# Editing a nanobody against TusB

The target was the sulfurtransferase complex subunit TusB, from Gammaproteobacteria.

Target sequence: MSSLHTISKSWHQVSWLYELLAFASEGDAVLLLGDAVQCVDSPITLASFVAKCKVQGIAVYVLQSDMQVRGVGEPISGINRIDDTGFVDLVVEHQQQVAW

Starting nanobody, numbered sequentially along the chain: QVQLVESGGGLVQAGGSLRLSCAVSGRTRIAHTVGWFRQAPGKEREFVAGINWRTGKTYVADSAKGRFTISRDNAKNSVYLQMDSLKPEDTALYYCAAATNYVSSGYANPEEYDYWGQGTQVTVSS

In silico complex, binder last:
């Protein structure tokens, strides 16, 4: 069993993301969408989170369409851009969806 | 962290068949897609077939369609490449590889794959 964790609202503290990781298991995925995409090009903000996800076996994604409408630059290494088809595929691939 | 070990290669006459196996071990829960690639001497590594580790969806290169079939045995954590109607042009070193992220249209790009086996040689004589 694996979960897709979605984050759609702006966040101001990376500590909230680390609390998400406390509930995540190996093979889970994190998807940043909506306003949550605005920091994906910031290594200072997200590099440690991405490194912890890699150690824990959690894949990190960002929805390309939401990045484009907000003018967000290239995601940092370890955050994987996906399109709308990829979003649907991720939903199908995981047994549970958890909104944050 | 994901280990891949290929087997089943060998020498076979044109028109014959081989079944390649890829044993997947270690942190198998992080694998998303397992693919077969091949490399002939002097050529670039090319995609042959792939399978979504979680859903069983398959992808087959145009050069292999109708002749090669990819499958997974969940109980054995193994991926198979059944190669039928083999041609001398199929002679290559065949690699098993795993991607740990979703691979959409990039499933044929070797750069999307994080873990690689050592390869197994397939030689097809005329």
């Amino acid at each position: 069993m694996s979960s897709l964790h979605t984050i759609s609202k702006s966040w101001h503290q990376v500590s909230w993301l680390y609390e998400l990781l406390a509930f995540a298991s190996e093979g889970d995925a994190v998807l940043l969408l909506g306003d949550a995409v605005q920091c994906v090009d910031s290594p200072i903000t997200l590099a440690s989170f991405v490194a912890k996800c890699k150690v824990q076996g959690i894949a990190v994604y960002v929805l390309q369409s939401d990045m484009q409408v907000r003018g967000v630059g290239e995601p940092i290494s370890g955050i994987n851009r996906i399109d709308d088809t990829g979003f649907v595929d991720l939903v199908v691939e995981h047994q549970q969806q958890v909104a944050w | 962290q994901v280990q891949l070990v290929e087997s089943g290669g060998g020498l076979v006459q044109a028109g014959g068949s081989l079944r390649l196996s890829c044993a997947v071990s270690g942190r198998t829960r992080i694998a998303h897609t397992v693919g077969w690639f091949r490399q002939a001497p002097g050529k670039e590594r090319e995609f042959v077939a792939g399978i979504n580790w979680r859903t069983g969806k398959t992808y087959v290169a145009d050069s292999a369609k109708g002749r090669f079939t990819i499958s997974r045995d969940n109980a054995k954590n193994s991926v198979y490449l059944q190669m039928d109607s083999l041609k001398p042009e199929d002679t290559a070193l065949y690699y098993c590889a795993a991607a740990t992220n979703y691979v959409s249209s990039g499933y044929a790009n070797p750069e999307e794959y994080d873990y690689w086996g050592q390869g197994t040689q397939v030689t097809v004589s005329s």

All structures and binding effects here came from computation rather than measurement.

## Round 1: Arg27 to Asn, Arg29 to Tyr, Thr100 to Tyr

The predicted effect of these edits on binding was a reduction. In the starting binder's CDR1, Arg27 formed a salt bridge with the target's Glu26 and a hydrogen bond to its Val55 backbone, while Arg29 bonded to the target's Met1 and Glu26 backbone. Thr100, in CDR3, only grazed the target. The variant had no reliable pose, perhaps because both arginines were gone.

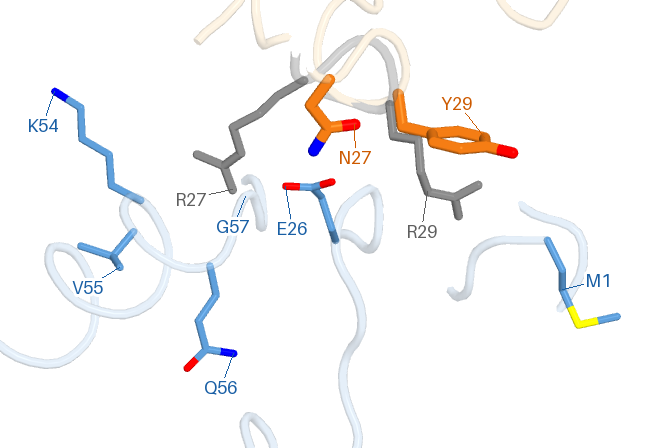
Arg27 to Asn and Arg29 to Tyr, overlaid on the earlier pose near Met1, Glu26 and Val55, with old side chains gray, new ones orange and target residues blue. Dashes in these pictures mark polar contacts in a single prediction; only those that persist from model to model count as bonds in the text.

## Round 2: Arg54 to Ser, Thr55 to Tyr, Asn101 to Tyr

Carrying these edits, the binder was predicted to be greatly impaired. In CDR2, Arg54 had made only glancing contact and Thr55 had rested against the target's Glu93. Asn101 had hydrogen-bonded to the target's Asn80. The tyrosines may have been too bulky, but the model was too uncertain to tell.

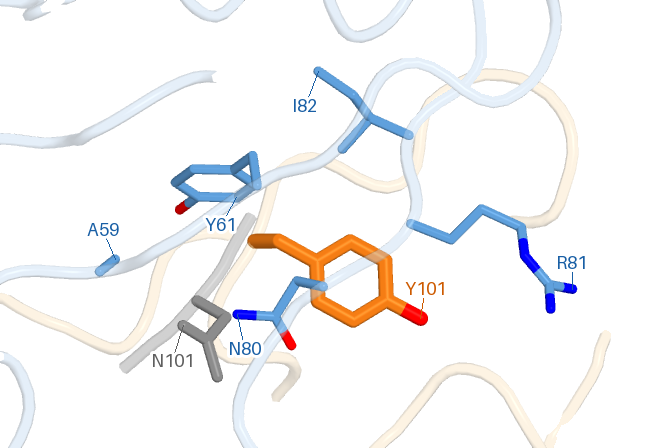
Asn101 to Tyr beside the target's Tyr61 and Asn80.

## Round 3: Arg29 to Ser, Asn52 to Glu, Arg54 to Gly

The modelled interaction suffered badly, and no dependable pose emerged. The binder's Asn52 had hydrogen-bonded to the target's Glu93, which a glutamate would probably repel. Removing both arginines also took positive charge away from an acidic surface.

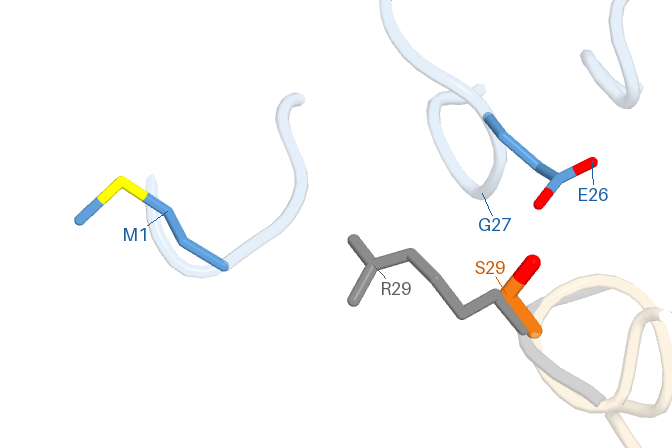
Arg29 to Ser, overlaid on the earlier pose near the target's Met1, Glu26 and Gly27.

## Round 4: Thr55 to Ile, Tyr102 to Phe

The computed verdict on this pair was detrimental. Ile55 kept the contact with the target's Glu93 and added Val92. In CDR3, Phe102 still lay against the target's Tyr61, Gly86 and Asp89 and reached Ile82, but lacked the hydroxyl that had bonded to Asp89. That loss may have outweighed the gains, which included a salt bridge from the binder's Lys57 to Asp89.

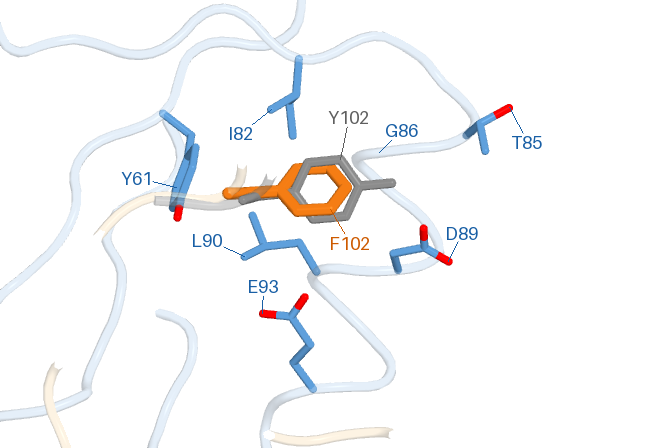
Tyr102 to Phe among the target's Tyr61, Ile82, Gly86 and Asp89.

## Round 5: Arg29 to Ile, Ile30 to Leu, Thr55 to Val

The expected effect on binding was a large reduction. An isoleucine side chain cannot make Arg29's hydrogen bonds, and leucine branches differently from Ile30, which had nestled against the target's Glu26 and Gly57. Either could have mattered, as could Val55, but there was no trustworthy pose to inspect.

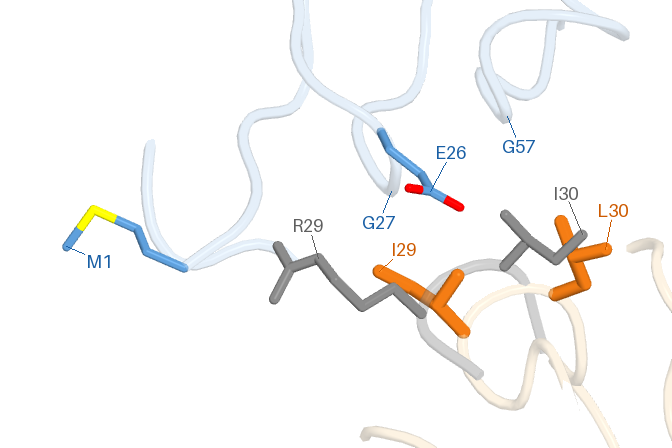
Arg29 to Ile and Ile30 to Leu near the target's Met1, Glu26 and Gly57.

## Round 6: His32 to Arg, Thr55 to Ile, Tyr102 to Phe

With these edits, the binder was predicted to bind better, and it became the working design. His32, in CDR1, had contacted only the target's Glu93. Arg32 formed a salt bridge there, lay against Ala59, and hydrogen-bonded to Tyr61, His94 and the backbone of Gly27 and Asp28. The binder's Ile55 covered the target's Asp89, Val92 and Glu93, while Phe102 stayed against Gly86 and Asp89, and Lys57 again paired with Asp89.

This variant differed from round 4 only by Arg32, so the arginine earned the credit. Its long, charged side chain apparently linked the target's helix to a neighboring loop.

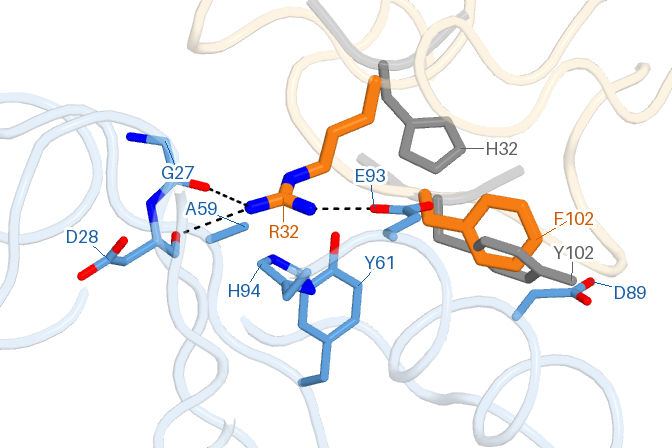
His32 to Arg and Tyr102 to Phe with the target's Gly27, Asp28, Tyr61, Asp89, Glu93 and His94.

## Round 7: Arg27 to Val, Ile30 to Val

The predicted interaction suffered heavily, leaving the binder's placement uncertain. Valine could not replace Arg27's salt bridge to the target's Glu26, and at position 30 it offered less surface to Glu26 and Gly57. Both edits plausibly loosened CDR1's hold on the same patch.

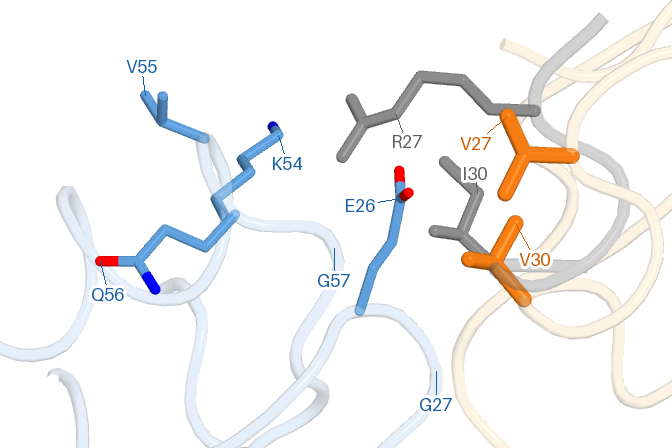
Arg27 to Val and Ile30 to Val near the target's Glu26, Val55 and Gly57.

## Round 8: Arg54 to Tyr, Ile55 to Asn

This variant was computed to be strongly detrimental. In the working design, Arg54 had settled against the target's Glu93, bonding to His94 and the Gly27 backbone. Tyrosine removed its charge, and asparagine put a polar group where Ile55 had met the target's hydrophobic Val92. No convincing pose remained to show which mattered more.

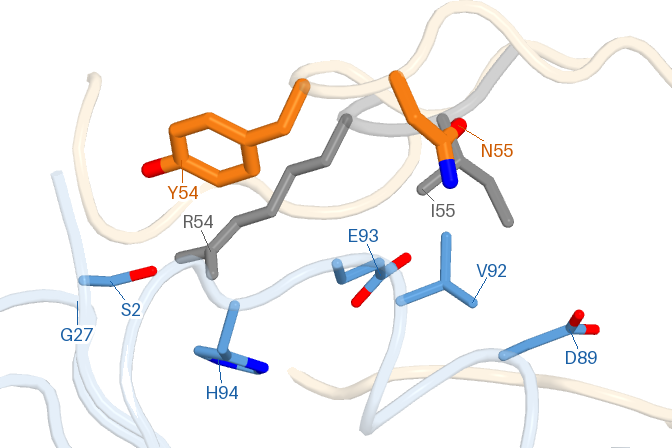
Arg54 to Tyr and Ile55 to Asn near the target's Gly27, Val92, Glu93 and His94.

## Round 9: Ile30 to Leu, Lys57 to Tyr

The effect on predicted binding was a steep drop, with no reliable pose. Tyrosine could not reproduce the salt bridge from Lys57, in CDR2, to the target's Asp89. Leu30 may also have fitted poorly against the target's Glu26 and Gly57.

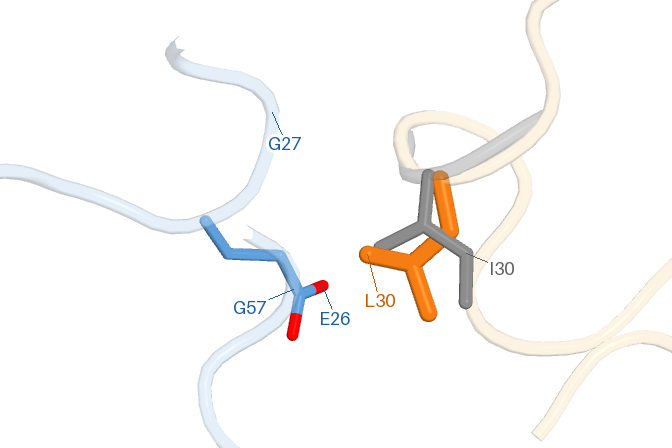
Ile30 to Leu, overlaid on the earlier pose near the target's Glu26 and Gly57.

## Round 10: Arg29 to Trp, Arg32 to Lys

Carrying this pair, the binder was expected to bind far less well. Lysine kept the charge at position 32 but lacked arginine's broad hydrogen-bonding head, which had tied together the target's Gly27, Asp28, Glu93 and His94. Arg29's side chain was lost too, and the uncertain model could not separate the effects.

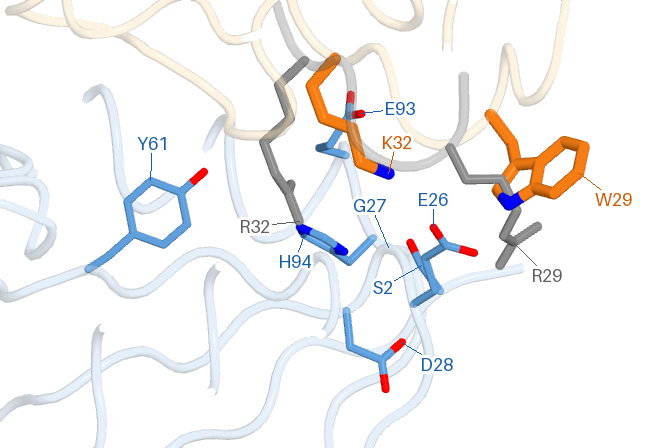
Arg29 to Trp and Arg32 to Lys near the target's Glu26, Gly27, Asp28, Glu93 and His94.

## Round 11: Arg27 to Glu, Asn52 to Thr, Lys57 to Ala

The computed interaction suffered severely, and the binder found no credible position. Glu27 probably put like charges together at the target's Glu26. Ala57 could not pair with the target's Asp89, and Thr52 may have been too short to keep the bond to Glu93.

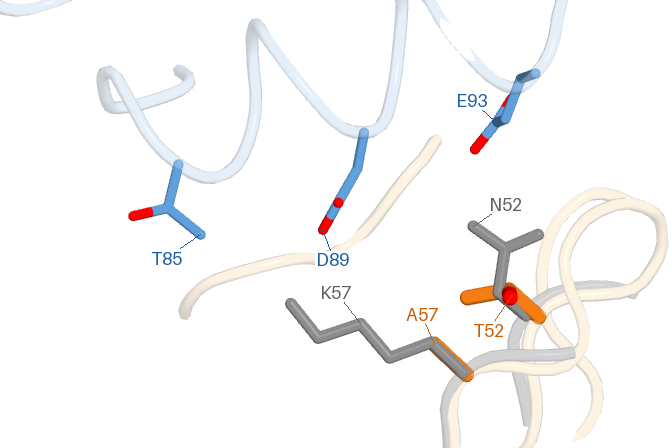
Asn52 to Thr and Lys57 to Ala, overlaid on the earlier pose near the target's Asp89 and Glu93.

## Round 12: Asn52 to Lys, Phe102 to Leu

The predicted verdict was beneficial, and both edits joined the working design. Lys52 traded a hydrogen bond with the target's Glu93 for a salt bridge with Asp89. Leu102 gave up phenylalanine's contacts with the target's Gly86 and Asp89 and merely brushed Tyr61. Extra positive charge at the acidic helix is a plausible explanation, though neither edit was tested alone.

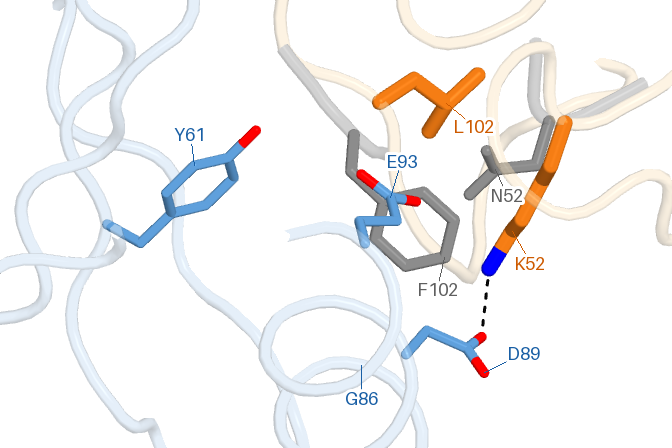
Asn52 to Lys and Phe102 to Leu near the target's Tyr61, Asp89 and Glu93.

## Round 13: Arg27 to Asn, Asn101 to Ser

The modelled effect on binding was a large reduction. Asn27 kept a hydrogen bond to the target's Glu26 but lost the salt bridge and the bond to Val55. Ser101 lay against the target's Tyr61 and Asn80, while a backbone bond to Tyr61 shifted from binder position 101 to Leu102. Leu102 also reached the target's Asp89 and Leu90, and the binder's Val103 left Tyr61. The lost charge pair may have been the main cost.

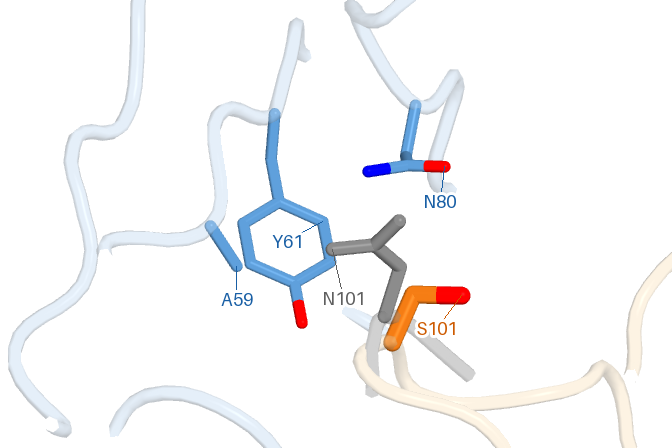
Asn101 to Ser beside the target's Ala59, Tyr61 and Asn80.

## Round 14: Arg32 to Thr, Arg54 to Lys, Asn101 to Gln

With these edits, predicted binding was greatly impaired. Thr32 lost the arginine's whole network and scarcely reached the target. Lys54 kept Arg54's bonds to the target's Ser2 and Gly27 but lost Glu93 and His94. The binder's Lys52 switched from Asp89 to Glu93, and Gln101 gained a hydrogen bond to the target's Asn80, apparently too little to compensate.

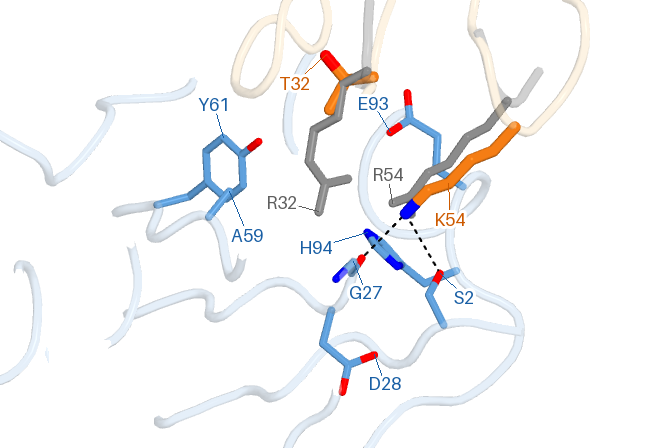
Arg32 to Thr and Arg54 to Lys near the target's Ser2, Gly27, Glu93 and His94.

## Round 15: Asn101 to Trp, Leu102 to Phe

The predicted interaction suffered. Trp101 lay against the target's Tyr61 and Asn80 but lost the backbone bond to Tyr61. Phe102 took over that bond and regained its contacts with the target's Gly86 and Asp89. These contacts did not explain the decline.

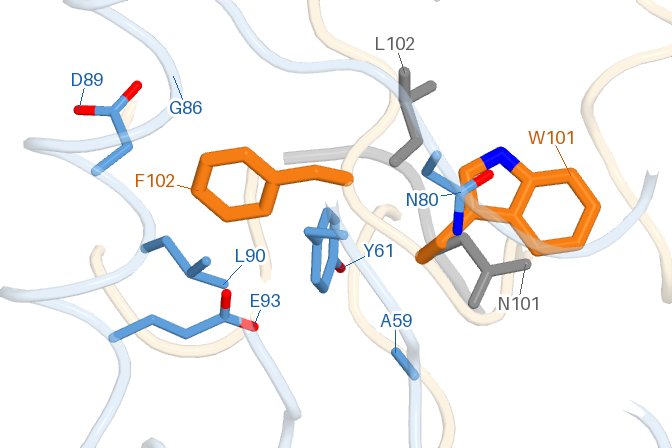
Asn101 to Trp and Leu102 to Phe near the target's Tyr61, Asn80, Gly86 and Asp89.

## Round 16: Asn101 to Gly, Val103 to Thr

The computed verdict was strongly beneficial, and both edits were kept. Gly101 made only slight contact, and Thr103 sat against the target's Asn80, where Val103 had touched Tyr61. The binder's unedited Ser104 now bonded backbone to backbone with the target's Arg81, rested on Ile82 and hydrogen-bonded to the Asp83 backbone. Glycine's flexibility may have let CDR3 settle along this strand, though Thr103 could share the credit.

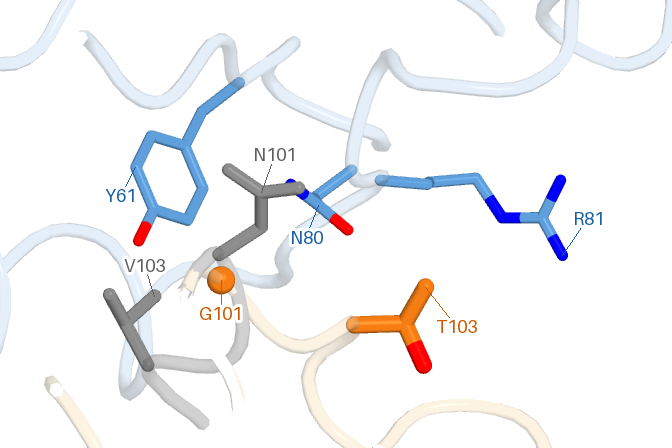
Asn101 to Gly and Val103 to Thr near the target's Tyr61, Asn80 and Arg81, with the old binder overlaid on the new pose.

## The final design

Round 16 gave the best design, with a confidently modelled interface and far better predicted binding than the start. It carried His32 to Arg, Asn52 to Lys, Thr55 to Ile, Asn101 to Gly, Tyr102 to Leu and Val103 to Thr.

Final sequence: QVQLVESGGGLVQAGGSLRLSCAVSGRTRIARTVGWFRQAPGKEREFVAGIKWRIGKTYVADSAKGRFTISRDNAKNSVYLQMDSLKPEDTALYYCAAATGLTSSGYANPEEYDYWGQGTQVTVSS

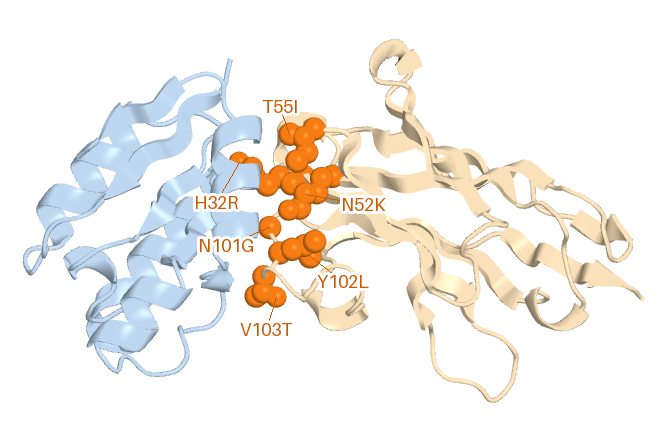
The final complex, with the target pale blue, the binder pale orange and the changed side chains as orange spheres.

## What TusB wants from a binder

The predictions favored positive side chains facing the target's acidic surface. The clearest case was arginine at binder position 32, linking the target's Glu93 and His94 to its Gly27 and Asp28 backbone. Because edits came in groups, the other preferences are less certain: Arg27 and Arg29 around the target's Glu26, Arg54 beside its Ser2, Gly27 and His94, and Lys52 and Lys57 at its Asp89.

The favored hydrophobic contacts came from the binder's Ile30, against the target's Glu26 and Gly57, and Ile55, against its Val92. CDR3 did best with Gly101, Leu102 and Thr103, leaving Ser104 to bond with the target's Arg81 and Asp83.

The predictions argued against removing the interface arginines, even for lysine, and against placing acidic residues near the target's Glu26 or Glu93. Variants that replaced the binder's Ile30 or put an aromatic ring at position 101 also fared poorly.